The target was an acyltransferase from Campylobacter fetus. Its binding site combined an exposed strand edge, a largely hydrophobic patch and a series of neighbouring loops.

Target sequence: MEISRVQIGDNSEAAMGMHVIDDSDNEKCQLIIGKNVSIAAGATFVCCSEPSFSVNLKEISYVKENLIKKSTITIGDDTWIGANTTILPGVKIGKFCIIGAGSIVTKDVDDFSIAVGVPAKVIRKLKLTSSNKMYNYE

Starting minibinder, 68 residues: GELVLSEEQFRRMMKLGAAVGGNDEEAEEAFERFMEAVENSDDEEAEERFEIFISQLEEIYEERKKSN

Backbone model:
């Protein structure tokens, strides 16, 4: 039975070269992208990571329990994913985030965060102002 | 610190990015320079660099329209 592996919300765009790595036997949704998301060229979403050609590596307890990952990636609404970014399994990137080009995102990124690097680190928070419509001023 | 933008500025960035396309090398370089500024500068300079980034995207978009 085939289960949807990629869900993309309204007004979201992905440039050429977007790559999703998943396990076709995985029955969980692999990649959920919100509304108004921009994904620049060459972004890679790793929903399943395992040593495919090394049976011995897969049987090492530490590798099996800690390094083989199969989990859904979530990208929140209104987020910009920079070019050639890699998102690791299970990572949840919040809404209104900006992920710098070339980053490797290994951990969740909270809403309204600007993150960059290898591994990606939040370097700044994003604060959006409006005349009272969408965001509370804090 | 923070990068403080209006919602209109943020959405303008998103719209221009989509219009130029994620494959545009010049736009990618502009984004990288903006992100370097956000990483290495104070809040006020990061805001100024955002406006420069937006202007660069506008220029690229207009140039691509002429080529089509």
């Amino acid at each position: 039975m085939e289960i949807s592996r990629v869900q993309i919300g309204d007004n979201s765009e992905a440039a050429m070269g977007m790559h999703v790595i998943d396990d076709s036997d995985n029955e969980k949704c692999q990649l959920i992208i919100g509304k108004n998301v921009s994904i620049a060229a060459g972004a890679t979403f790793v929903c399943c990571s395992e040593p495919s050609f090394s049976v011995n590596l897969k049987e090492i307890s530490y590798v099996k329990e800690n390094l083989i990952k199969k989990s859904t990636i979530t990208i929140g609404d209104d987020t910009w994913i920079g070019a050639n970014t890699t998102i690791l399994p299970g990572v949840k990137i919040g809404k209104f985030c900006i992920i710098g080009a070339g980053s490797i995102v290994t951990k969740d990124v909270d809403d309204f965060s600007i993150a960059v690097g290898v591994p990606a680190k939040v370097i700044r928070k994003l604060k959006l102002t409006s005349s009272n419509k969408m965001y509370n001023y804090e | 610190g923070e990068l403080v933008l209006s919602e209109e500025q943020f959405r303008r960035m998103m719209k221009l990015g989509a219009a130029v396309g994620g494959n545009d090398e010049e736009a990618e370089e502009a984004f990288e320079r903006f992100m370097e500024a956000v990483e290495n500068s104070d809040d006020e300079e990061a805001e100024e660099r955002f406006e420069i980034f937006i202007s660069q995207l506008e220029e690229i978009y207009e140039e691509r329209k002429k080529s089509n």

The binder's short N-terminal strand paired with the target backbone from K125 to T129. Its helices covered target W80, F96, I98 and I114, flanked by salt bridges from binder R11 to target D78 and from binder D43 to target R124. All structures were predictions, and all effects on binding were computed from them rather than measured. Each mutant was made from, and compared with, the best design so far, called the incumbent.

## Mutant 1: F10H/E39P

F10H/E39P scored far below the starting design. In the first helix, binder F10 had nestled among target D78, F96, I98, L126 and L128; histidine lost I98 and L126, and the neighbouring R11 salt bridge disappeared. Proline at binder position 39 still touched target I123. Either a polar ring in a hydrophobic site or proline in the second helix could have been responsible.

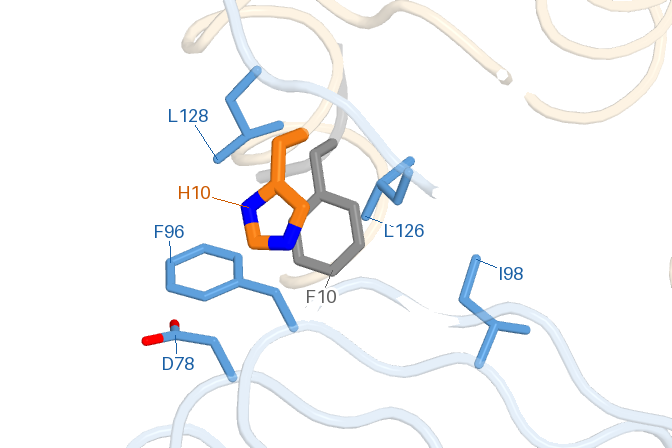
F10H beside target D78, F96, I98, L126 and L128, with the old side chain gray, the new one orange and target residues blue. Throughout, dashed lines are the polar contacts of just the one model drawn; a bond that most other predictions lack is treated as absent in the text.

## Mutant 2: F10M

F10M alone greatly reduced predicted binding. Methionine retained target F96 and L128 but gave up D78, I98 and L126, and binder R11 again lost its salt bridge. Hydrophobicity was apparently insufficient without the breadth of a phenyl ring.

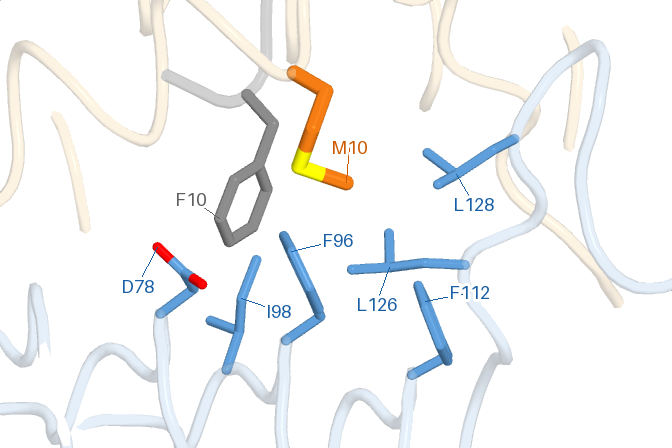
F10M among target D78, F96, I98, F112, L126 and L128.

## Mutant 3: N23E

N23E left predicted binding essentially unchanged. This binder loop residue still lay against target M16 and added a hydrogen bond to its backbone, which may merely have replaced a bond to water.

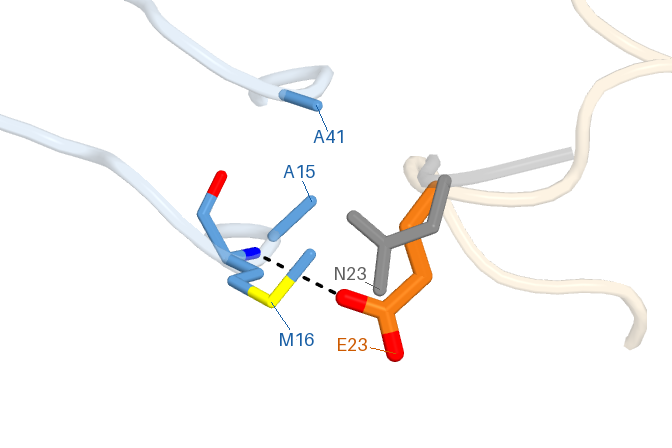
N23E near target A15, M16 and A41.

## Mutant 4: E7D/E32K

E7D/E32K underperformed badly in silico, leaving the starting design as the incumbent. Binder D7 kept the backbone hydrogen bond to target T129 and added contacts with S130 and Y135, while binder position 32 lost a glancing touch on target A101. The binder's R11 salt bridge vanished, as did the backbone bond from its G22 to target A41. Those losses may have mattered, but could not be assigned to either change.

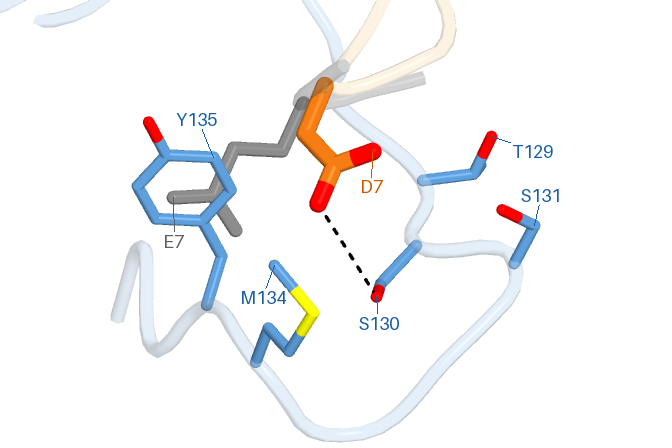
E7D with target T129, S130, S131, M134 and Y135.

## Mutant 5: L5I/A18Q

L5I/A18Q was predicted to bind more tightly and became the incumbent. In the binder strand, I5 preserved the backbone pairing and reached target L128 as well as L126. In the first helix, A18 had only grazed target E13, whereas glutamine hydrogen-bonded to the backbone of target N11 and V37. Its long, amide-tipped side chain plausibly bridged a gap that alanine could not, although this mutant did not separate the changes.

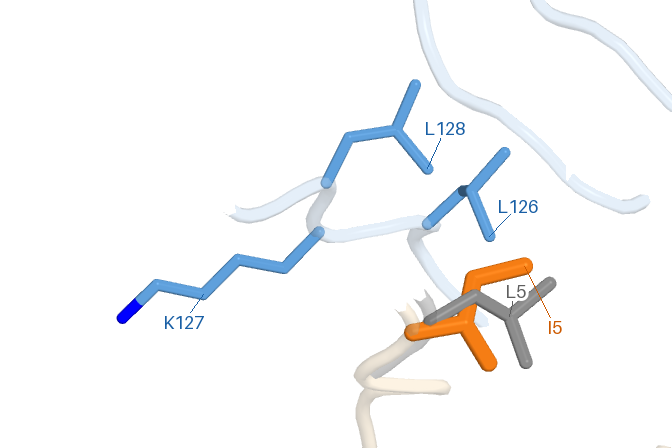
L5I against target L126, K127 and L128.

## Mutant 6: I5L/N23D

I5L/N23D scored level with the incumbent and was not kept. Restoring leucine removed the contact with target L128, and binder D23, like asparagine, only skimmed target A15, M16 and A41. Binder Q18 also lost its bond to target V37, suggesting that neither this bond nor the L128 contact was essential.

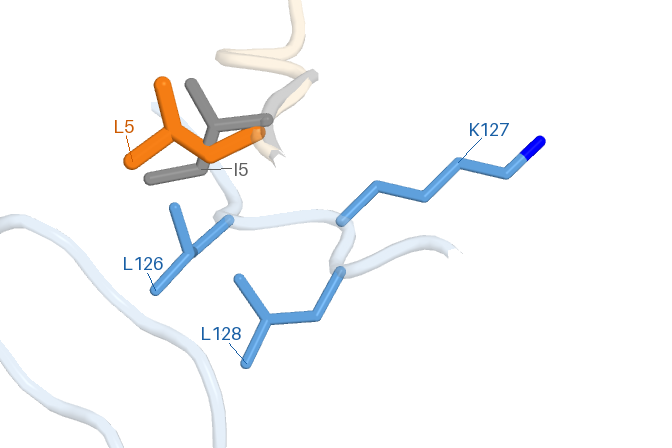
I5L against target L126, K127 and L128.

## Mutant 7: V4Q/G17F

With V4Q/G17F, predicted binding was weaker. Binder position 4 still rested on target K127. Phenylalanine in the first helix pressed against target A40 and W80, where glycine had scarcely reached W80, but binder L3 lost target I114. The added bulk may have shifted the binder, although glutamine could also have made a poorer strand residue than valine.

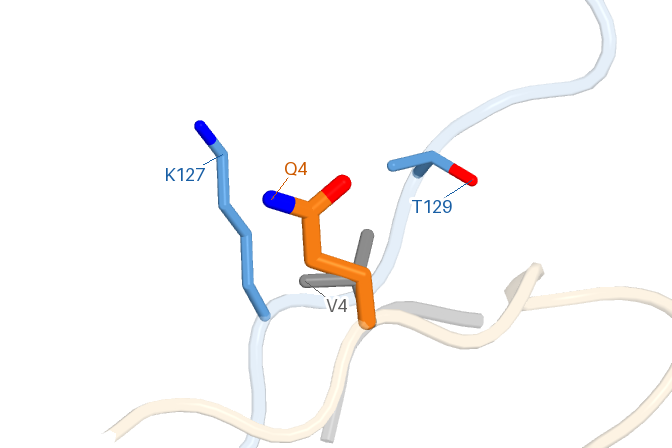
V4Q beside target K127 and T129.

## Mutant 8: Q9K

Q9K made no appreciable difference to predicted binding. Neither side chain at this first-helix position held a steady contact with the target, so the new charge had no evident partner.

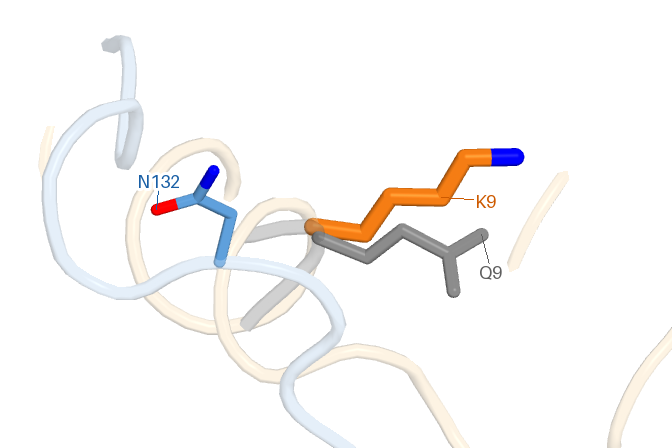
Q9K with target N132.

## Mutant 9: E2Q/Q9K

E2Q/Q9K matched the incumbent in silico. Binder Q2 kept target K127 and also touched K125, while binder K9 remained unengaged. Despite the nearby target lysines, a negative charge at position 2 seemed dispensable.

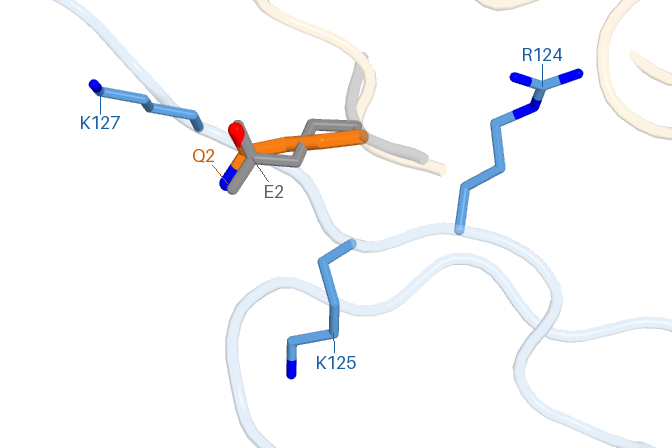
E2Q near target R124, K125 and K127.

## Mutant 10: F34K

F34K scored far below the incumbent. Binder F34, in the second helix, had only brushed target I98, and the mutant could not be placed reliably on the target, so its contacts could not be compared. Lysine may have disrupted the binder's own hydrophobic core or brought charge too close to the target's nonpolar patch.

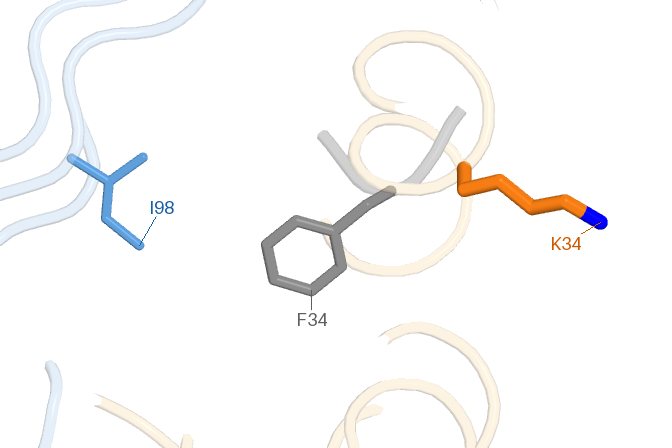
F34K with target I98.

## Mutant 11: V4E

Predicted binding held steady with V4E, which was not adopted. Glutamate in the binder strand touched target T129 in addition to K127 but formed no salt bridge with the lysine. Elsewhere, binder M35 slipped off target I98.

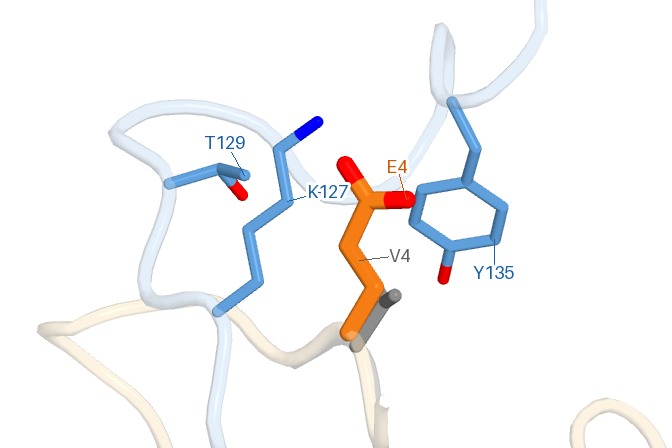
V4E beside target K127, T129 and Y135.

## Mutant 12: M14N

M14N outperformed the incumbent in silico and was carried forward with L5I/A18Q. Methionine in the first helix had spread across target V37, S38, D78, T79 and W80. Asparagine instead hydrogen-bonded to target S38 and the backbone of D78. Nearby, binder E7 gained packing against target F96 and binder R11 against D78, although some contacts along the target strand were lost. The smaller residue may have let the helix settle more comfortably against the loops.

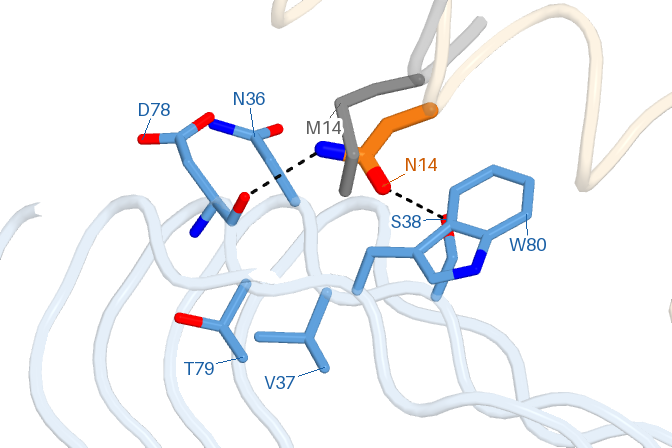
M14N among target N36, V37, S38, D78, T79 and W80.

## Mutant 13: N14L

N14L scored about the same as the incumbent, so asparagine stayed. Leucine exchanged the hydrogen bonds for packing against target D78 and W80. Because polar and nonpolar residues of similar shape served equally well, compact fit seemed a likelier reason for the preceding gain than hydrogen bonding alone.

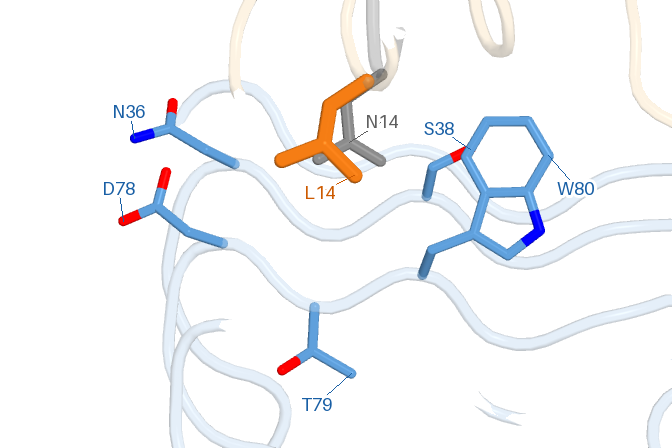
N14L among target N36, S38, D78, T79 and W80.

## Mutant 14: V38I/L57V

V38I/L57V was predicted to bind much more weakly. In the second helix, binder V38 had fitted against target I114, I123 and R124; the larger isoleucine retained only R124. In the third helix, valine lost the faint contact of L57 with target W80, and binder F10 also parted from target I98. Crowding at position 38 and altered helix packing at 57 were both possible causes.

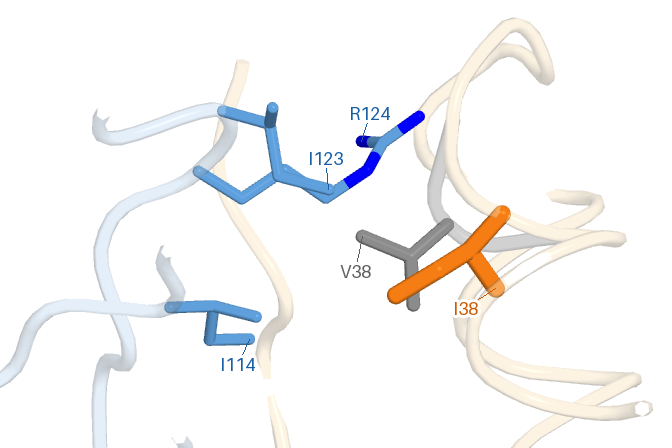
V38I against target I114, I123 and R124.

## Mutant 15: N23Q/L57I

N23Q/L57I sharply reduced predicted binding. The changed residues lost only marginal contacts, with target A15 and M16 at position 23 and target W80 at position 57. Elsewhere, binder G22 lost its backbone bond to target A41 and binder F34 left target I98, suggesting an indirect effect on how the binder sat.

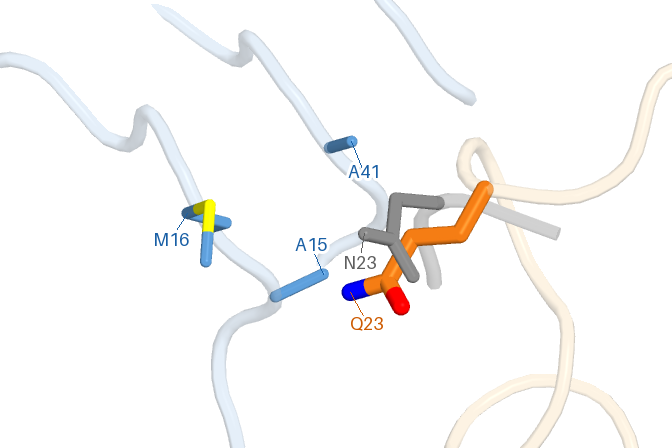
N23Q near target A15, M16 and A41.

## Mutant 16: E28L

E28L scored on a par with the incumbent. Glutamate in the second helix had lightly touched target A83 and A101, and leucine merely grazed A83, apparently finding little surface to bury.

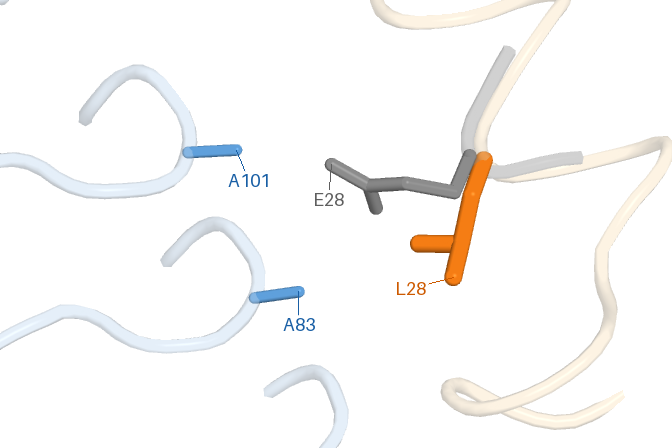
E28L near target A83 and A101.

## Mutant 17: N23Q/E28Q

With N23Q/E28Q, predicted binding was effectively unchanged. Both glutamines stayed at the fringe, binder Q23 by target A15, M16 and A41, and binder Q28 by target A41 and A83. Tolerance of N23Q here implicated L57I in mutant 15. Both replacements tried at position 57 were beta-branched, a shape that generally suits helices less well than leucine.

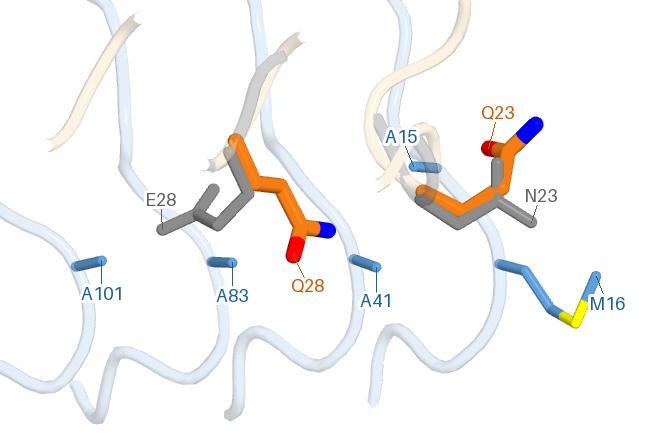
N23Q/E28Q with target A15, M16, A41, A83 and A101.

## Mutant 18: E51G

E51G neither improved nor reduced predicted binding appreciably. This third-helix position had no lasting target contact before or after, and glycine's tendency to loosen helices did not show in the outcome.

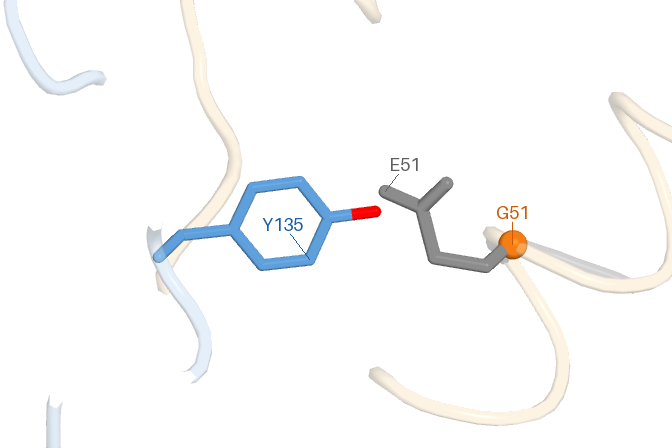
E51G with target Y135.

## Mutant 19: I5L

I5L alone tied with the incumbent in silico, and isoleucine was retained. Leucine preserved the strand pairing and contact with target L126 but lost L128, which binder F10 picked up. The near equivalence of these residues pointed to A18Q as the likely source of the gain in mutant 5.

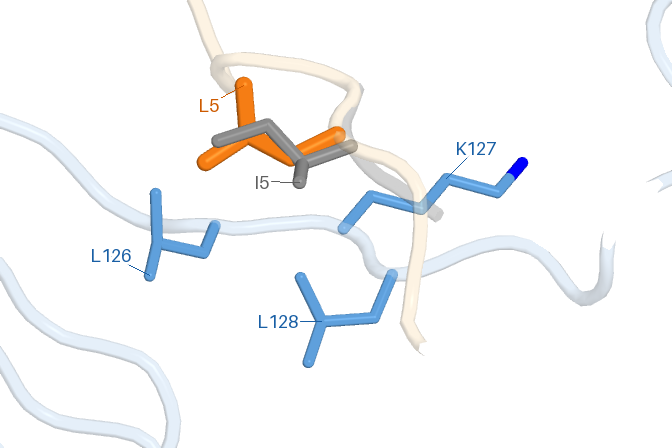
I5L beside target L126, K127 and L128.

## The resulting design

The best design carried L5I/M14N/A18Q. It scored far above the starting design, and its interface was predicted with confidence.

Final sequence: GELVISEEQFRRMNKLGQAVGGNDEEAEEAFERFMEAVENSDDEEAEERFEIFISQLEEIYEERKKSN

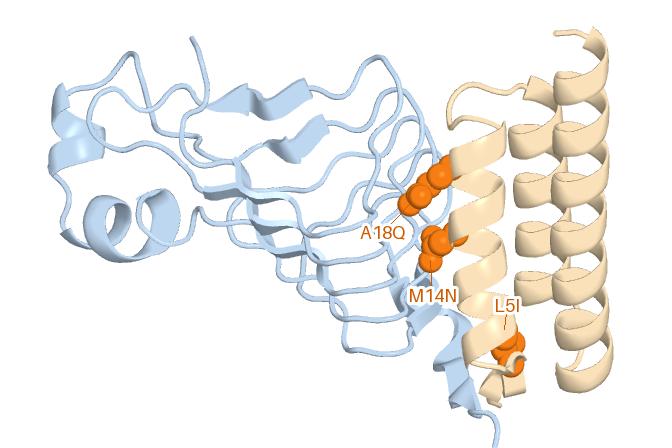
The final complex, with the target pale blue, the binder pale orange and the side chains changed by L5I/M14N/A18Q as orange spheres.

## What the target favored

The predictions favored a binder strand paired with target K125 to T129, with leucine or isoleucine at position 5, and a phenyl ring at binder position 10 against target F96, I98 and L126. Toward the target loops, they favored a compact residue at binder position 14, asparagine or leucine, and apparently a long hydrogen-bonding side chain, glutamine, at 18. The best model also retained binder M13, F31 and F53 around target W80, the backbone bond from binder G22 to target A41, and the salt bridges of binder R11 and D43, although none of these positions was varied.

The predictions argued against methionine at binder position 10 and lysine at 34. Less certainly, because the changes came in pairs, they discouraged beta-branched residues at 57, as well as F10H/E39P, E7D/E32K, V4Q/G17F and V38I. Changes at peripheral binder positions 2, 9, 23, 28 and 51 offered no predicted gain.